# Editing a helical minibinder against a DUF4252 protein

The target was a DUF4252 domain-containing protein from Flavobacteriaceae. Structures and outcomes alike were computed rather than measured, with each edit's effect inferred from how a model scored the interface.

Target sequence: MKHFFKLFALSTFFLLALFSCKNEESIQTYFVEHQDKPEFLMIDLSPKMIDISQTELDDEQRKVYNSFKKVNVLGYKADKTDKTTYASELEKAKTVFKNKEYSELMEFSDNGMKFQVNTIGEGEEIDEFILLASSEEVGFAVVRVIGDNMQPEKLVQLMEKMKDVDIDKNQLGKVMDYFNN

Starting design: NKAEKLEKLFKKLVSKSDSPAAKIVTAISFAIALYAVVDDDDDDDDDEELESILRLTKFLLSNQ

Backbone model:
């Protein structure tokens, strides 16, 4: 009898410890779990969505063009559901940004909107930026940015040279339209 | 410091946007530009980095 209670108490404590060790959700898992849900807008801002069929690029310009590896946006409108469901979905996104492996770069508010940028990396290397932009009235957006030897001045020069380039404006226009409608 | 300068620039750009949707788009554009400057691994000083971020953000927001 006494040994049974001791074994049961030890086993119960071990089971409780397992439930207390929650896995922190990664940004990758968050995107995989939400990208196919009909309530979410999923936008890929990667270079493959830019029409360059009428533009001749040399090898250096093609390298610059291909420097965008992954820029993904998940959008969620506040008016898609009731306030309780919206708050729940927003809290899931906020929880991802509390992951202890992520470092906060900046956070601020502007007219009832909140903006947070975190970095993901190991040691001194930054592998990825993530952004959470949220509003109680409009909705929220979760963004991932990963590149490979991105060169901002060369990117601007290439884009200015390419007539009718609508790289992120066409896709950014879709984001704008989603939250305005 | 550098982080404070970057946050000031980000806040200024967002505050100039006329709507919540535009603020979100501005924030996305800034995050792209910020990562591009960090990933460049250049020895630019802080003022050159801030200018590069500003130019790229404005380009992403413009109709050309």
């Amino acid at each position: 009898m006494k040994h049974f209670f001791k074994l049961f108490a030890l086993s119960t404590f071990f089971l409780l410890a397992l439930f207390s060790c929650k896995n922190e959700e990664s940004i990758q898992t968050y995107f995989v779990e939400h990208q196919d849900k009909p309530e979410f807008l999923m936008i890929d801002l990667s270079p493959k969505m830019i029409d360059i069929s009428q533009t001749e690029l040399d090898d250096e310009q093609r390298k610059v063009y291909n420097s965008f590896k992954k820029v993904n946006v998940l959008g969620y409108k506040a008016d898609k559901t009731d306030k309780t469901t919206y708050a729940s979905e927003l809290e899931k996104a906020k929880t991802v940004f509390k992951n202890k492996e992520y470092s906060e770069l900046m956070e601020f508010s502007d007219n009832g909107m909140k903006f947070q940028v975190n970095t993901i990396g190991e040691g001194e290397e930054i592998d990825e930026f993530i952004l959470l932009a949220s509003s109680e009235e409009v909705g929220f957006a979760v963004v991932r940015v990963i590149g490979d030897n991105m060169q901002p001045e060369k990117l601007v020069q290439l884009m200015e040279k390419m007539k009718d380039v609508d790289i992120d404006k066409n896709q950014l226009g879709k984001v704008m339209d989603y939250f305005n409608n | 410091n550098k982080a404070e300068k970057l946050e000031k620039l980000f806040k200024k750009l967002v505050s100039k946007s006329d709507s919540p949707a535009a603020k979100i788009v501005t924030a996305i554009s800034f995050a792209i530009a910020l990562y591009a400057v960090v990933d460049d691994d250049d020895d630019d000083d802080d003022d050159e980095e801030l200018e590069s971020i500003l130019r790229l953000t404005k380009f992403l927001l413009s109709n050309q």

The 64-residue binder had three helices. Helix 1 lay against target strand residues M106 and F108. Helix 2 ran between the target's strands and helices, ending beside its loop at D148 to M150, while helix 3 met target V156 and M159. Each design was compared with the parent sequence, the best found up to that point.

## 1. A21L

A21, early in helix 2, touched target F179. Leucine here was expected to reduce affinity sharply. The model could not place the binder reliably, perhaps because the larger side chain crowded the target helix, and the edit was dropped.

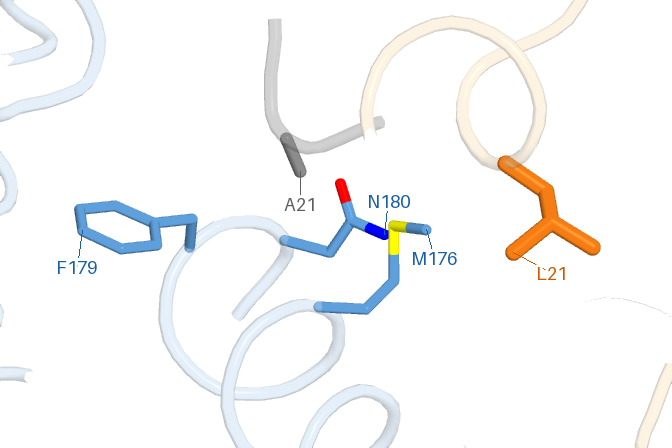
A21L overlaid on the parent's pose near target M176, F179 and N180, with the old side chain gray, the new one orange and target residues blue. These views use one predicted model apiece and draw its polar contacts as dashes; a bond that most other predictions lack is treated as absent in the text.

## 2. F10I and K23Q

F10 in helix 1 rested on target M106, F108 and V117. K23 in helix 2 formed a salt bridge with target D110 and touched M113. By the score, the pair was far inferior and was discarded. No dependable structure emerged, so either isoleucine's branched shape or the lost positive charge could have been responsible.

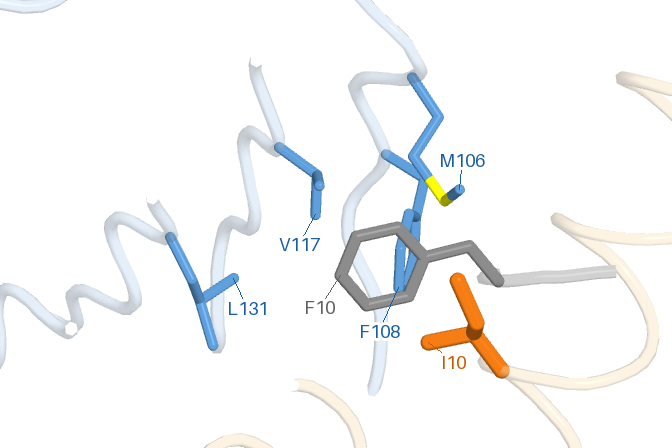
F10I beside target M106, F108, V117 and L131.

## 3. F10M and D40S

F10 covered target M106, F108 and V117. D40, in the loop after helix 2, touched target Q151 and P152 and made a backbone hydrogen bond with M150. This design was superior by the score and became the parent sequence.

M10 kept all three partners, while S40 only grazed target M150 and P152. Binder E7 gained target F108 and A21 gained M176, though some contacts elsewhere lapsed. Flexible methionine may have fitted the hydrophobic patch better, or shedding a charge from the acidic binder loop may have helped. Neither edit was tested alone.

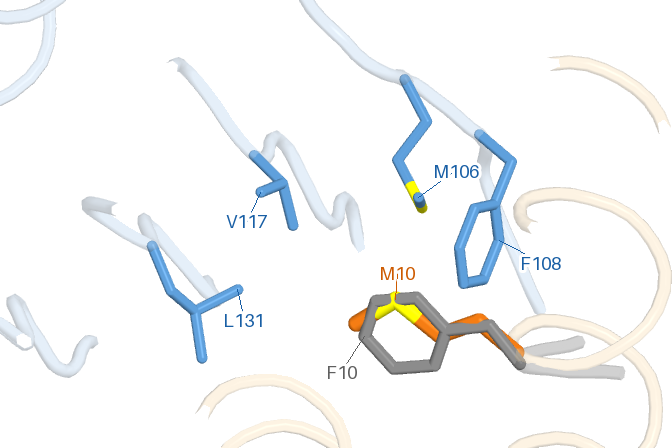
F10M beside target M106, F108, V117 and L131.

## 4. A21L

In the new parent sequence, A21 touched target M176 as well as F179. Leucine was expected to cause a large loss of affinity and was not kept. Again the binder's placement was uncertain, suggesting a shortage of room in both backgrounds.

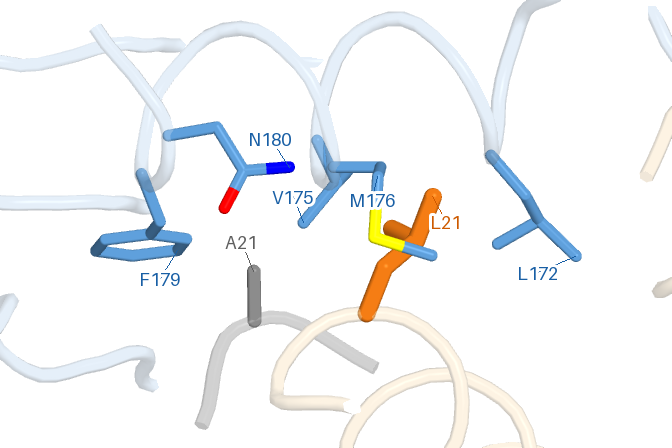
A21L overlaid on the parent's pose near target V175, M176 and F179.

## 5. K11V and A31W

K11 in helix 1 lay against target F108, and A31 in helix 2 against target L131. The design scored far below the parent sequence, which stayed. With no trustworthy complex, the cause was open: tryptophan may have overfilled alanine's space, and valine is both shorter than lysine and less suited to helices.

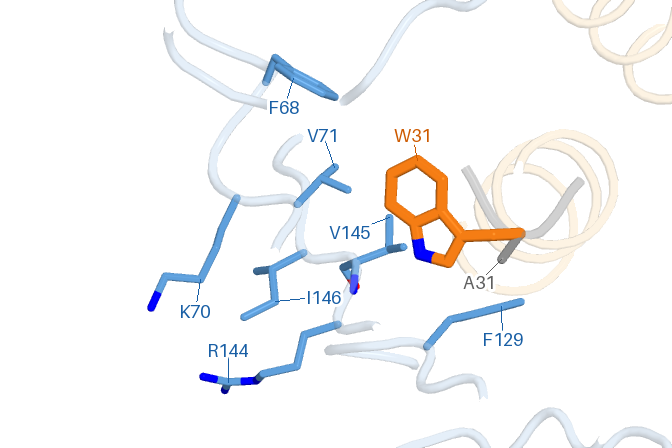
A31W overlaid on the parent's pose near target F68, V71, F129 and V145.

## 6. A21Y

This edit put an aromatic ring where A21 met target M176 and F179. Predicted affinity fell steeply, so alanine remained. Y21 touched M176 but lost F179, while binder A22 lost target M176, and binder V25 and Q64 lost target L172. The ring probably pushed the helices apart, consistent with the leucine results.

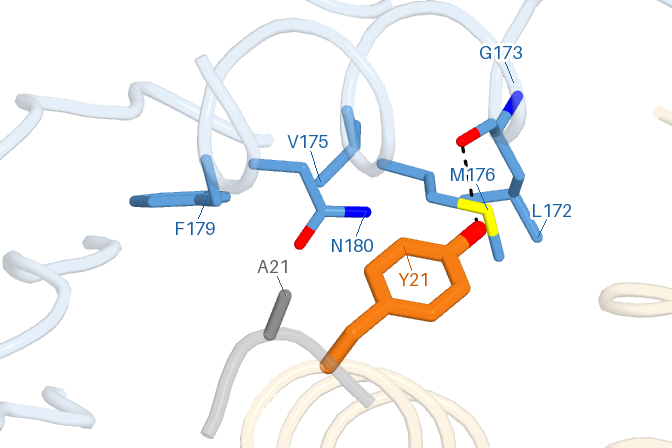
A21Y beside target L172, M176, F179 and N180.

## 7. E7R

E7 in helix 1 touched target M106 and F108. Reversing its charge left the score essentially unchanged, and the edit was not adopted. R7 kept both partners, and binder S15 gained a hydrogen bond to target D110. These hydrophobic neighbours probably met the side chain's carbon stem and were indifferent to its charge.

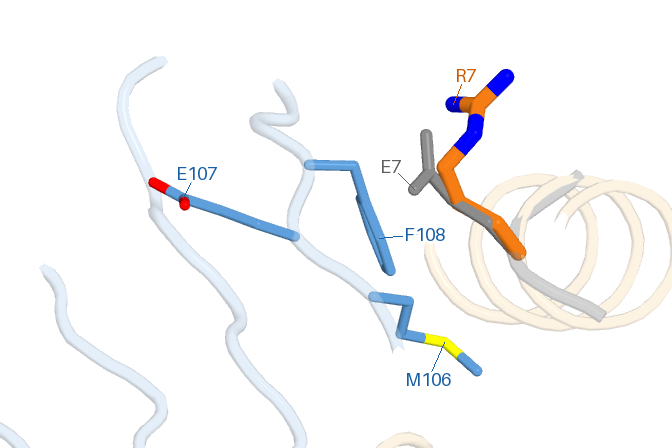
E7R beside target M106, E107 and F108.

## 8. Y35T and R55T

Y35 in helix 2 hydrogen-bonded to the backbone of target D127 and G147 and lay among F129, V145, I146 and M150. R55 in helix 3 formed a salt bridge with target E153. Expected affinity was about the same, so the parent sequence stood.

T35 retained only target F129, V145 and G147, and T55 touched target V156. Binder A36 and S52 gained target P152, while V37 lost it. Repacking may have compensated, but the contacts did not clearly explain why losing the polar bonds cost so little.

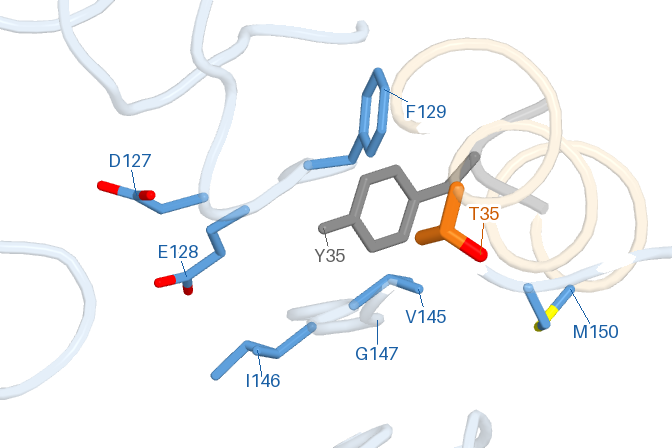
Y35T beside target D127, F129, V145, G147 and M150.

## 9. V14H and D39F

V14 in helix 1 sat against target F108, D110 and F115. D39, ending helix 2, hydrogen-bonded to the backbone of target N149 and M150. The result was markedly inferior by the score and was set aside. The model settled on no clear arrangement. Polar histidine may have suited the aromatic patch poorly, and phenylalanine's side chain could not replace aspartate's hydrogen bonds.

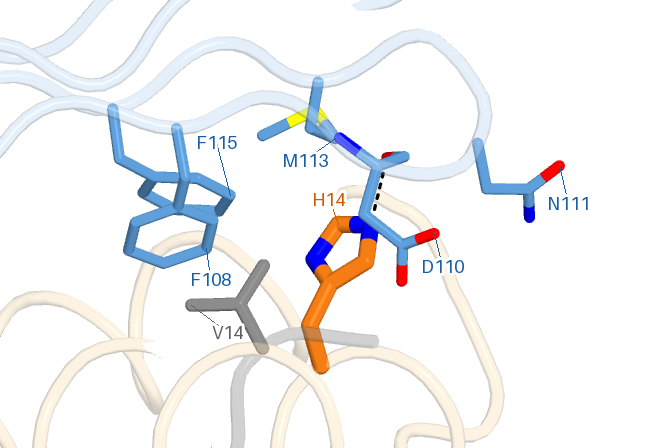
V14H beside target F108, D110, M113 and F115.

## 10. S15R

S15 in helix 1 only brushed target D110. Arginine made no appreciable difference to predicted affinity, and serine was retained. R15 remained just as marginal, with no salt bridge, suggesting that a nearby opposite charge was not enough without suitable geometry.

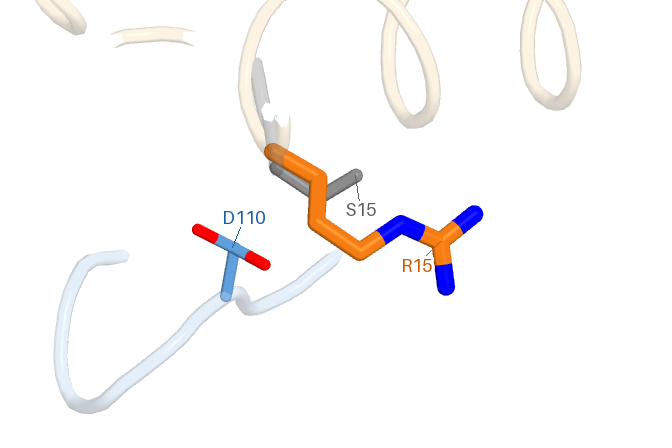
S15R beside target D110.

## 11. E7Y and R55P

E7 touched target M106 and F108, while R55 paired with target E153. Together the edits were expected to reduce affinity greatly, and neither was kept. The modelled complex was unreliable. Since threonine had been tolerated at 55 alongside Y35T, helix disruption by proline seemed likelier than loss of the salt bridge, although tyrosine could also have contributed.

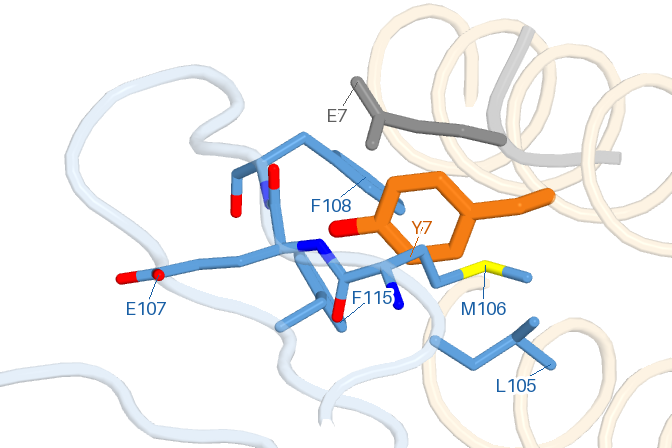
E7Y overlaid on the parent's pose near target M106, F108 and F115.

## 12. K23Y and D39W

K23 paired with target D110 and touched M113, and D39 bonded to the backbone of target N149 and M150. This design proved far inferior by the score, leaving the parent sequence in place.

Y23 met target F108, M113 and K114 and hydrogen-bonded to the F115 backbone. W39 lay against target I126 and F129, and binder M10 lost target M106 and V117. The binder appeared to have shifted, with new aromatic contacts failing to repay the lost ones.

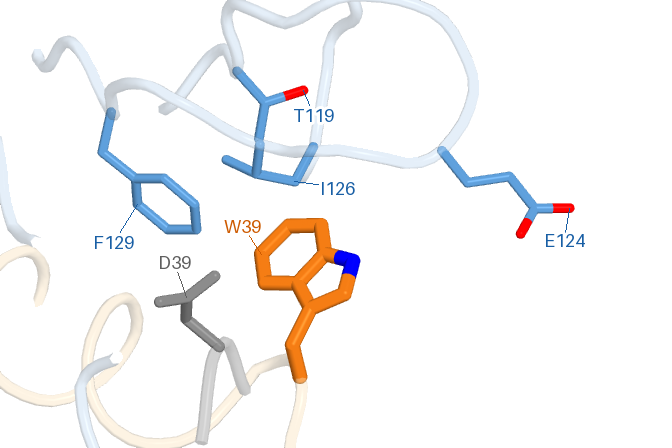
D39W near target I126 and F129, with the parent overlaid on the new pose.

## 13. S15Y and I24F

S15 lay at the fringe of target D110, and I24 in helix 2 touched target M113 and F179. A large drop in affinity was predicted, and both edits were discarded. No convincing placement was found. Because position 15 had accepted arginine, crowding by F24 was the likelier, though unproven, cause.

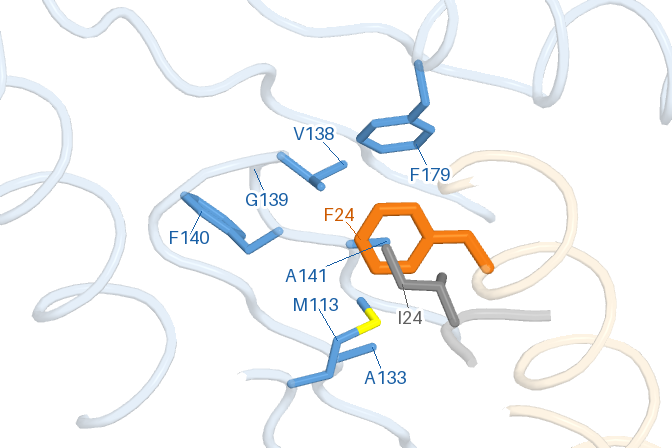
I24F beside target M113, A133, A141 and F179.

## 14. L6Y

L6 in helix 1 made only glancing contact with target M106. Tyrosine was expected to enhance affinity, and this design became the parent sequence. Y6 also only skimmed M106, while binder Y35 gained target E128 and binder Q64 lost target L172. These small changes did not explain the gain, which may have been indirect.

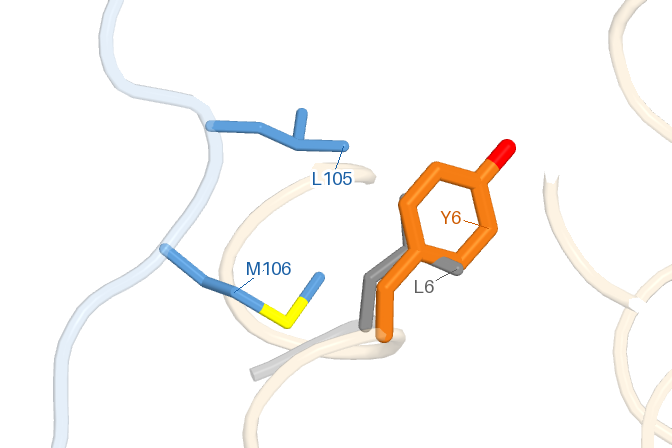
L6Y beside target L105 and M106.

## 15. A21T

A21 now touched only target F179. Threonine scored about level with alanine and was not carried forward. T21 reached target M176, F179 and N180, hydrogen-bonding to the last, while binder A22 lost M176. Unlike leucine and tyrosine, threonine was apparently small enough to fit, though its extra contacts brought no net gain.

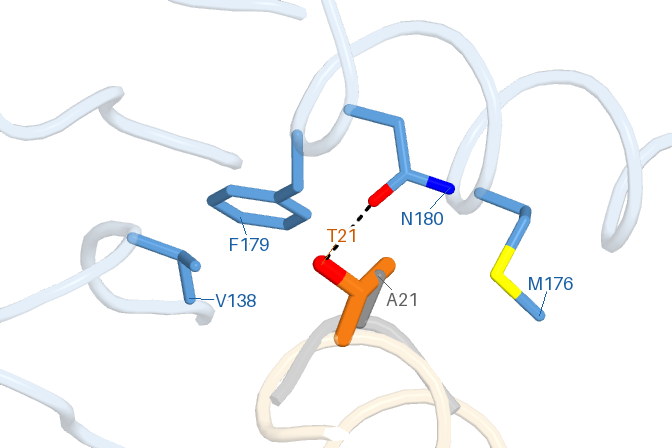
A21T beside target M176, F179 and N180.

## What the target wants from a binder

The best design combined L6Y, F10M and D40S. It was far superior to the start by the score, with a confidently modelled interface.

Final design: NKAEKYEKLMKKLVSKSDSPAAKIVTAISFAIALYAVVDSDDDDDDDEELESILRLTKFLLSNQ

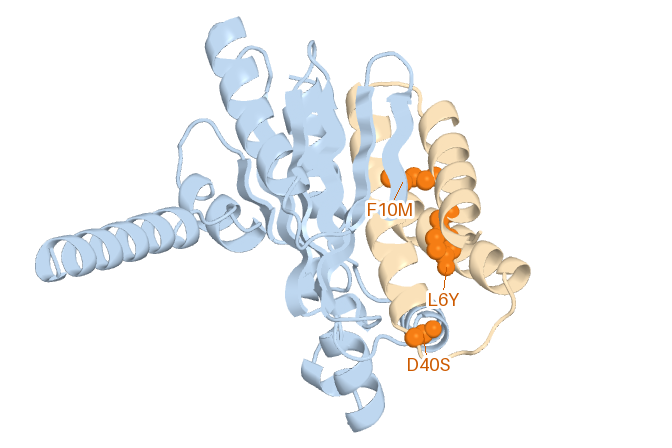
The final complex, with the target pale blue, the binder pale orange and the changed side chains as orange spheres.

The predictions favored a close hydrophobic fit. In helix 1, M10 and V14 covered the target patch around F108. In helix 2, I24, V25, A27, I28, A31 and I32 supplied small or aliphatic side chains to the core, while L56 and F59 in helix 3 met target V156 and M159. Most of these positions were never varied alone, so their roles were inferred mainly from contacts.

The clearest predicted requirement was a small residue at binder position 21: alanine or threonine, rather than leucine or tyrosine. Tyrosine was favored at 6, as was methionine at 10 together with serine at 40. Positions 7 and 15 tolerated arginine, and 35 and 55 jointly tolerated threonine.

With less certainty, because the edits came in pairs, the predictions favored keeping binder K23 for target D110 and binder D39 for the target's loop backbone. They also argued against rings at 14, 24 and 31 and against proline in helix 3.